Editing a minibinder against the GTP-binding protein Era

The starting design is a 79-residue minibinder whose two helices lie against the GTP-binding protein Era from Rhodospirillales, or possibly just one domain of it. All structures and outcomes here are computed predictions, untested by experiment.

Target sequence: MAEPRVRTEFWVKAQLRLCDQAMLPAFVRRRGDSDAGVVIVKLDRMNGTSEVFVQARAGDGSRGWVRGSGEGPVLDAEAESYIRRQLSFDPDIWVLELEDPGELYVLDGPLIT

Starting design: MSEEQRERYFRRMERAYAEHREEMEEVVDYFDARIDRLERRGRERAVERAEERMREARRRIRRRFFEKKGEIEREMEEQ

Backbone model:
Amino acid sequence: MAEPRVRTEFWVKAQLRLCDQAMLPAFVRRRGDSDAGVVIVKLDRMNGTSEVFVQARAGDGSRGWVRGSGEGPVLDAEAESYIRRQLSFDPDIWVLELEDPGELYVLDGPLIT
Amino acid sequence: MSEEQRERYFRRMERAYAEHREEMEEVVDYFDARIDRLERRGRERAVERAEERMREARRRIRRRFFEKKGEIEREMEEQ
């Protein structure tokens, strides 16, 4: 069953509300296209490292996430470089950043290989 | 702790988190616009300086947030 499509702006607002309820600091680093912009989530581990995830689709059409760099947390400078490179290719991308040292944030879909 | 104390704690925390978001988004919006303009003009050293100033501003915002959060937590413990 295909997942319903939600406008990106509404999805981001919903994530921010969920983070507020979980007492997890979150904010929009870059606004993209409100209707269909791809979302990058940056999880700042607050120890000099971060993890970056990008919305993607699996081969079966279902929604998920691809890790943007490394196989785990990377230096924050590496995460920022990755994000800036993605924005240079696609300025319609949204960037949502969370201050999440406790690994409390759960992506709303699976990781895609 | 009483229900009133618990509700006051959560309201204060909610306000602190919302303020933190607003401050961070405001700083990022300001510096992203400046950095984009400087990059288009090829001003590499000015971009580096602007990025450093943004990091400094973000550190100050985070410090204020953690101080405020700690203040709210301590007041709850005193109840």
């Amino acid at each position: 069953m295909a997942e319903p499509r939600v406008r990106t702006e509404f999805w981001v607002k919903a994530q921010l509300r969920l983070c507020d309820q979980a007492m997890l600091p979150a904010f929009v680093r870059r606004r993209g296209d409100s209707d269909a912009g791809v979302v990058i989530v940056k999880l700042d581990r607050m120890n000099g490292t971060s993890e970056v995830f990008v919305q993607a689709r699996a081969g079966d059409g279902s929604r998920g996430w691809v890790r943007g760099s490394g196989e785990g947390p990377v230096l924050d400078a590496e995460a920022e470089s990755y994000i800036r490179r993605q924005l240079s290719f696609d300025p319609d991308i949204w960037v949502l950043e969370l201050e999440d040292p406790g690994e409390l944030y759960v992506l709303d879909g699976p990781l895609i290989t | 702790m009483s229900e009133e104390q618990r509700e006051r704690y959560f309201r204060r925390m909610e306000r602190a988190y919302a303020e933190h978001r607003e401050e961070m988004e405001e700083v990022v919006d300001y510096f992203d616009a400046r950095i984009d303009r400087l990059e288009r003009r090829g001003r590499e050293r000015a971009v580096e300086r602007a990025e450093e100033r943004m990091r400094e501003a973000r550190r100050r915002i985070r410090r204020r947030f953690f101080e405020k959060k700690g203040e709210i937590e301590r007041e709850m413990e005193e109840q």

Residue numbers refer to the binder unless marked as the target's. On helix 1, F10, M13 and Y17 gather around target M23, in a loop. R21 forms a salt bridge with target D20 and a hydrogen bond to the backbone of target A26, while M24 and E25 rest against target F27, on a strand. On helix 2, F65 covers target P25, R58 pairs with target E97, and R62 meets the acidic target residues D44, E97 and E99.

For the first mutant, F10L/Y17F/F65Y, predicted binding to the target is lower. The smaller L10 no longer reaches target M23, and F17 lacks the hydroxyl that bonded to that residue's backbone. Y65 still covers target P25, but R21 loses its backbone hydrogen bond. A looser hold on the loop may be responsible, and the starting design stays.

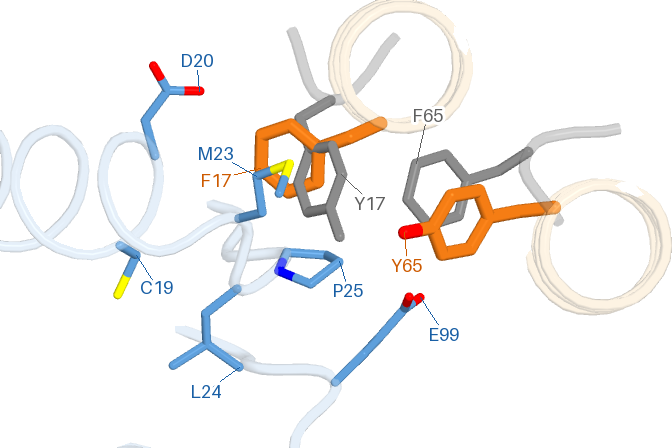
Y17F and F65Y near target M23, L24 and P25, with old side chains in gray, new ones in orange and target residues in blue. Dashes in these pictures mark polar contacts in a single prediction; the text goes by what most predictions agree on, which may be fewer bonds.

Given R21N/R58Q, the model expects greatly diminished binding. It cannot place this mutant reliably. Both arginines had formed salt bridges, R21 with target D20 and R58 with target E97, which shorter, neutral amides cannot reproduce.

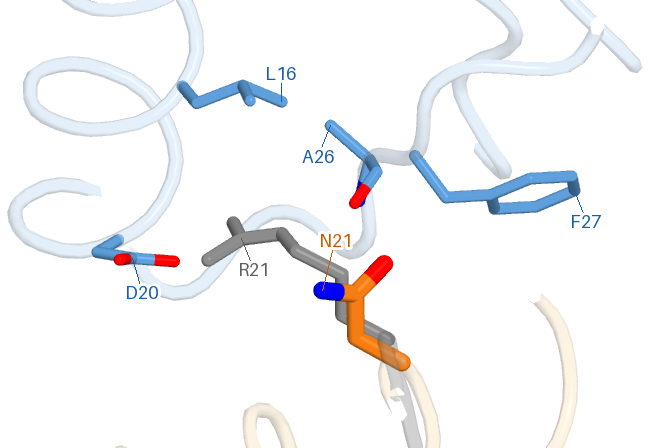
R21N, overlaid on the earlier pose, with target L16, D20, A26 and F27.

The predicted affinity of R21A/E25Y/E51R is far lower than that of the best design so far. Again, no dependable binding position emerges. Alanine gives up the reach and charge of R21, tyrosine replaces a glutamate that bonded to the backbone of target V28, and R51 puts a positive charge where glutamate grazed target R84.

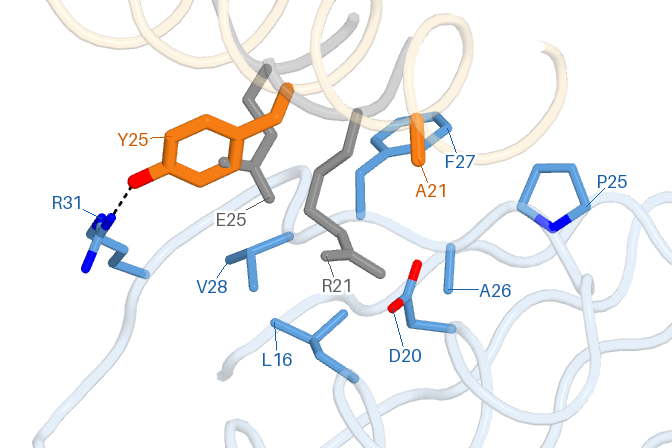
R21A and E25Y beside target D20, A26, F27 and V28.

If V28F/E75D goes ahead, the best design so far is predicted to be outperformed. V28 touched only target R29, whereas the larger ring also reaches target F27, as H20 now does. Position 75 has no lasting target contact either way, so the extra packing is the likelier explanation. Both edits are carried forward.

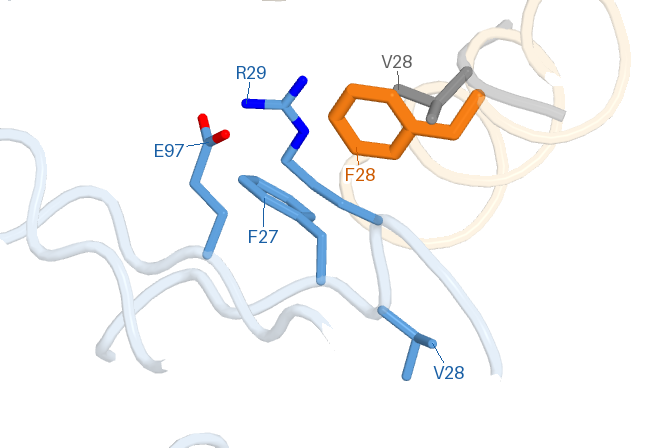
V28F beside target F27, R29 and E97.

Modelled binding by Y17F/D36E/M54F surpasses that of the best design so far. The contacts do not explain why. F17 keeps its place against target M23, L24 and P25 without the hydrogen bond, E36 loses the salt bridge D36 made with target R30, and F54 makes no consistent contact. All three edits are kept, and Y17F, also part of the first mutant, evidently need not spoil a design.

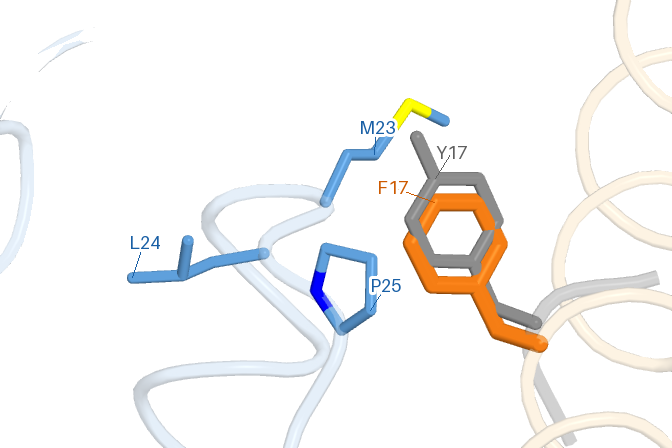
Y17F beside target M23, L24 and P25.

For Y9R/E25Q, predicted binding is lower. Q25 preserves the glutamate's contacts, including the hydrogen bond to the backbone of target V28, while R9 loses the tyrosine's light touch on target M23. Elsewhere, R21 parts from target L16 and A26, and F17 from target L24. These indirect losses may matter more than the edited sites.

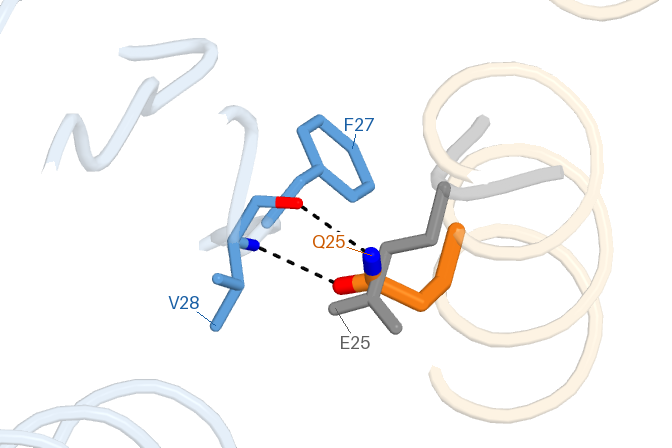
E25Q beside target F27 and V28.

Given F17L/H20L/D29E, the model expects sharply diminished binding. L17 misses target L24, and L20 trades a hydrogen bond to target E99 for nonpolar contact with target P25 and F27. E29 drifts from target R29, which the aspartate only brushed. R62 also loses its salt bridges to target D44 and E97, suggesting that the disturbance spreads to helix 2.

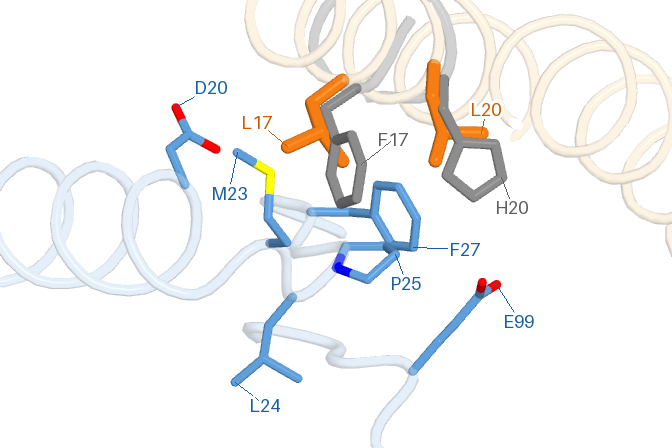
F17L and H20L near target M23, L24, P25, F27 and E99.

The R21K/E25G mutant's predicted affinity is far lower, and its pose shifts. Lysine keeps the salt bridge to target D20 but loses target L16 and the backbone bond to target A26. Glycine, which also tends to destabilize helices, cannot bond to target V28 as the glutamate side chain did. Keeping the charge at position 21 is apparently not enough when both backbone bonds go.

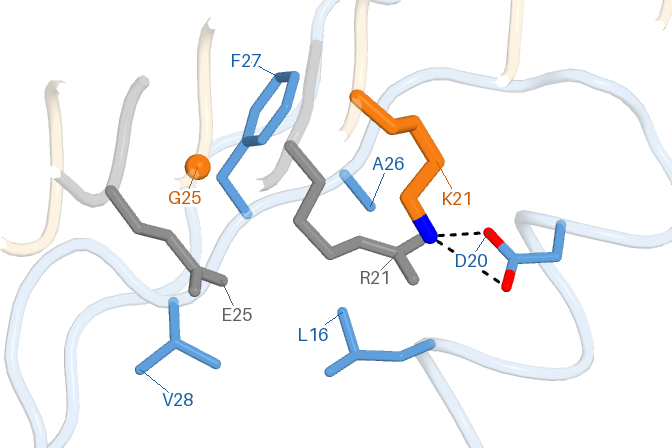
R21K and E25G near target L16, D20, A26, F27 and V28.

If F28S/V47A/E51K goes ahead, the model predicts that it will outperform the best design so far. Serine gives up the ring's packing and only grazes target R29, A47 stays clear of the target, and K51 sits near the like-charged target R84. The gain may instead come from D32, which now forms salt bridges with target R29 and R84, despite lying near target E80. Perhaps removing the bulky ring lets these charges meet. All three edits are carried forward.

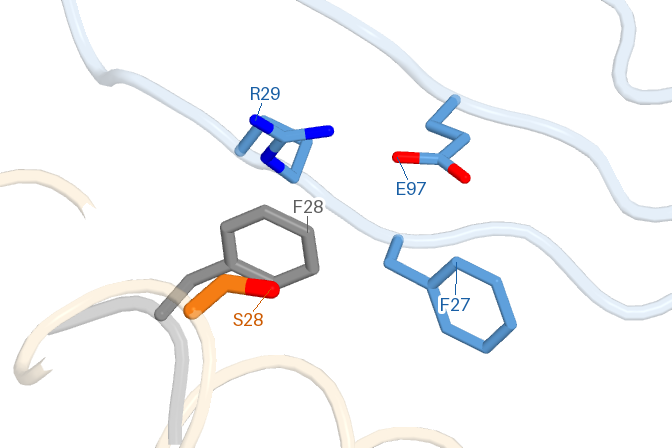
F28S beside target F27, R29 and E97.

Modelled binding by R21Y/R58S/F65L trails far behind that of the best design so far. The binder adopts a different pose, with Y21 against target E9, V28, R31 and W94, away from target D20. S58 cannot replace the arginine's salt bridges to target D76 and E97, and L65 leaves target P25. New contacts need not make up for the ones they displace.

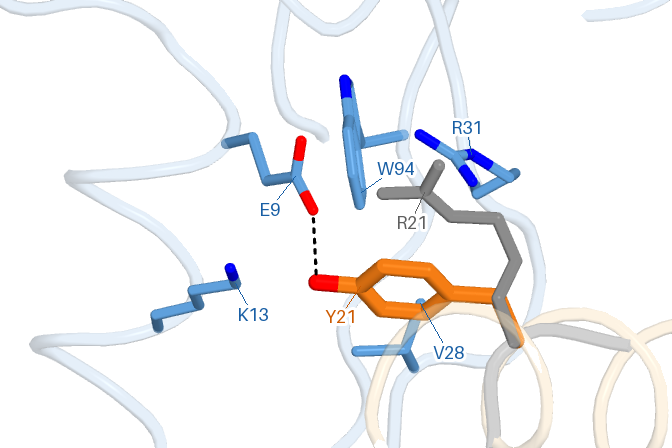
R21Y with target E9, V28, R31 and W94, the previous binder overlaid on the mutant's pose.

For F17Y/E25K/I35W, predicted binding is much lower. The model finds no trustworthy placement. Tyrosine at 17 fitted in earlier designs, so suspicion falls more on K25, which cannot accept a hydrogen bond from the target backbone, and on W35, which is much bulkier than the isoleucine resting against target R84.

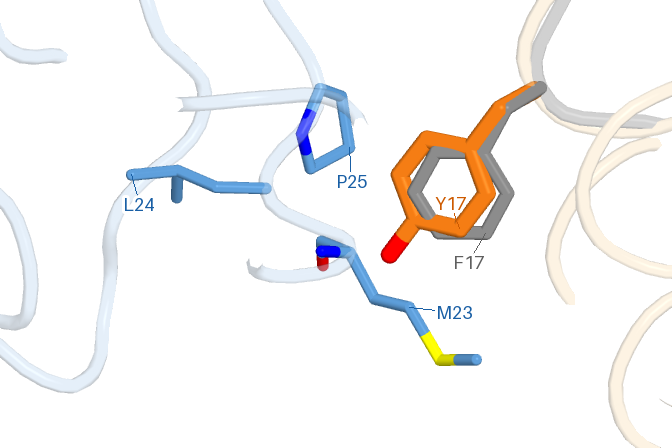
F17Y, overlaid on the earlier pose, with target M23, L24 and P25.

Given F17V/R58K, the model expects diminished binding. V17 retains target M23 and P25 but falls short of target L24. K58 loses the salt bridges to target D76 and E97 while remaining near the positive target K42. Arginine's longer, forked tip probably suits this mixed patch of charges better.

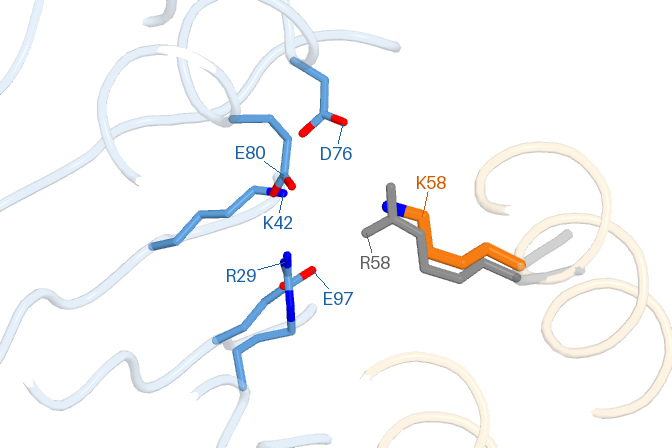
R58K among target R29, K42, D76 and E97.

The predicted affinity of M24E/E39D/R62N is far below that of the best design so far. Its position on the target is uncertain. N62 removes the positive charge shared by target D44, E97 and E99, and E24 replaces a methionine that lay against target F27 with an acid. E39 had only skimmed target R84, so shortening it seems less important.

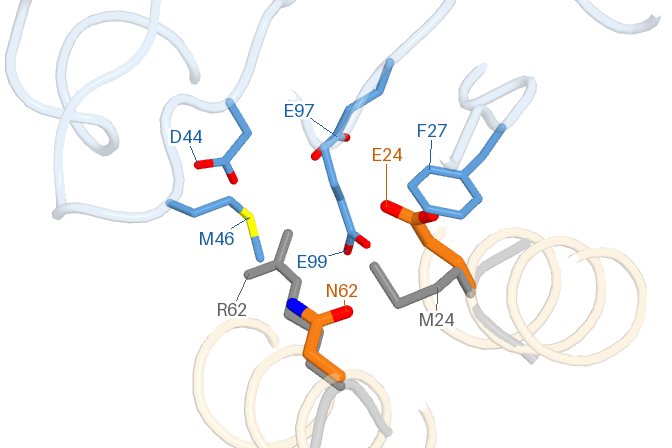
R62N and M24E, overlaid on the earlier pose, with target F27, D44, E97 and E99.

If Y9V/R21L goes ahead, the best design so far is predicted to remain the better binder. V9 loses target M23, and the mutant docks differently, with L21 against target V28, R31 and W94. Leucine offers neither a salt bridge nor a side-chain hydrogen bond, which suggests that the polar contacts of R21 help set the pose.

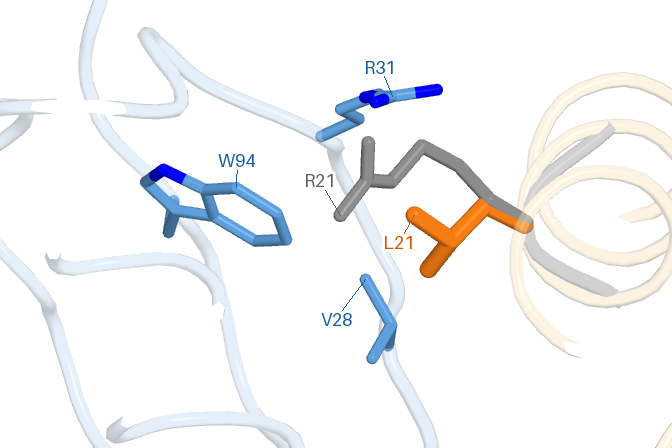
R21L with target V28, R31 and W94, the previous binder overlaid on the mutant's pose.

Modelled binding by F17M/D29K/R58A falls far short of the best design so far. No reliable arrangement is found. A flexible methionine replaces the ring on the target loop, K29 brings a positive charge to a position near target R29, and A58 cannot pair with target D76 or E97. Any of these could contribute.

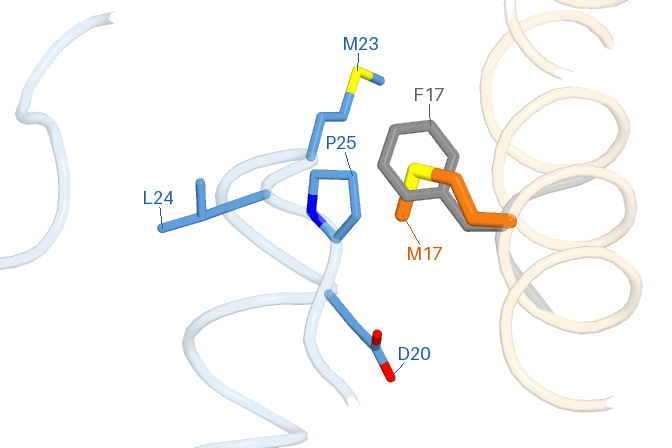
F17M, overlaid on the earlier pose, with target M23, L24 and P25.

For D32A/R58P, predicted binding is much lower. Neither new residue holds a contact with the target, so the salt bridges from D32 to target R29 and R84 vanish along with those of R58. I35 also leaves target R84. Proline may add to the cost by distorting helix 2.

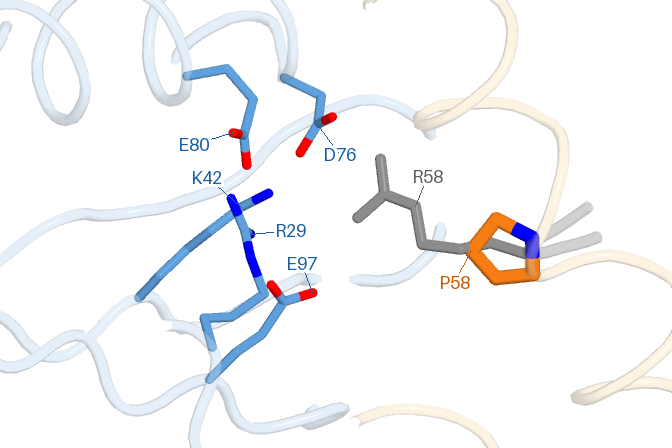
R58P near target R29, K42, D76 and E97.

Given I35V/R62H, the model expects greatly diminished binding. It cannot settle on a placement. Valine trims the side chain that met target R84, but the larger chemical change is at 62, where a short, mostly uncharged histidine is a poor substitute for arginine among the target's acids.

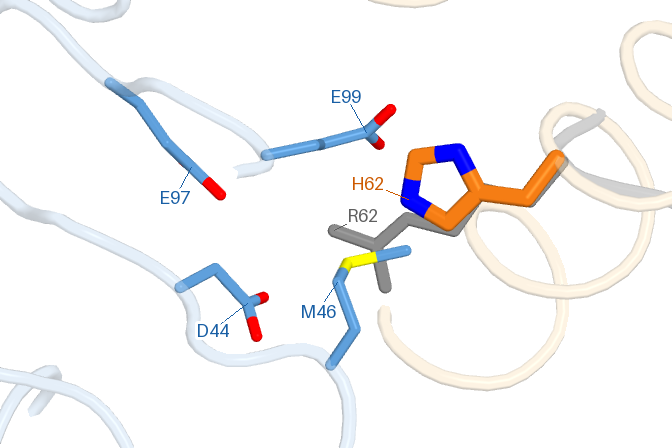
R62H, overlaid on the earlier pose, with target D44, M46, E97 and E99.

The M13Y/R62E/F65A mutant's predicted affinity is far lower. Its docking is again uncertain. E62 would probably repel target D44, E97 and E99, while A65 removes the ring covering target P25 and Y13 adds bulk beside target M23.

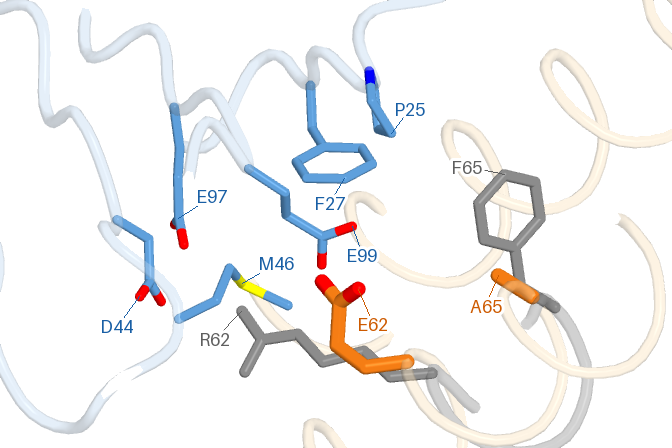
R62E and F65A, overlaid on the earlier pose, with target P25, D44, E97 and E99.

If F17M/R21I/D32N goes ahead, the best design so far is predicted to remain much the better binder. The model offers no credible pose for the mutant. I21 and N32 remove the charges that paired with target D20, R29 and R84, and M17 again takes the ring off the target loop.

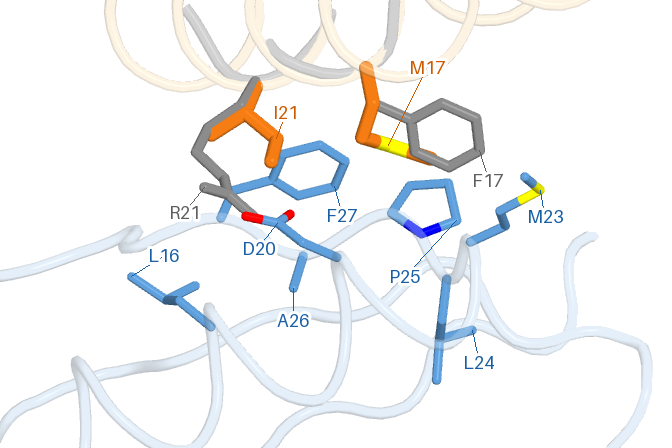
R21I and F17M, overlaid on the earlier pose, with target D20, M23, P25 and F27.

The best design overall is the one reached with F28S/V47A/E51K. Relative to the start it carries Y17F/V28S/D36E/V47A/E51K/M54F/E75D. It is predicted to bind far better, with a confidently modelled interface in which F54 now lies against target R29.

Final design: MSEEQRERYFRRMERAFAEHREEMEEVSDYFDARIERLERRGRERAAERAKERFREARRRIRRRFFEKKGEIERDMEEQ

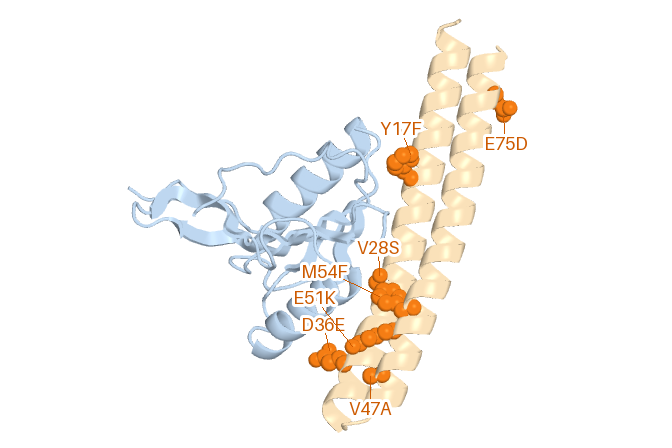
The whole final complex, with the target in pale blue, the binder in pale orange and side chains that differ from the start as orange spheres.

Because the edits always come in groups, what the predictions favor at any one position is an inference. Most consistently, they favor three arginines: R21 for target D20 and the A26 backbone, R58 for target D76 and E97, and R62 for target D44, E97 and E99. Every mutant replacing one of them fares worse, even with lysine at 21 or 58.

They also favor a nonpolar cover for the target loop from M23 to P25, with an aromatic ring at 17 supported by Y9, F10, M13 and F65. Along the adjoining strand, they favor methionine at 24 against target F27 and a hydrogen bond acceptor at 25 for the target V28 backbone. H20 supplies a polar partner for target E99, and an acid at 32 can bridge target R29 and R84, while position 28 accepts either a ring or a small serine. The changes to avoid are neutralizing or reversing the paired charges, shrinking the rings on the loop, and putting glycine or proline at contact positions in the helices.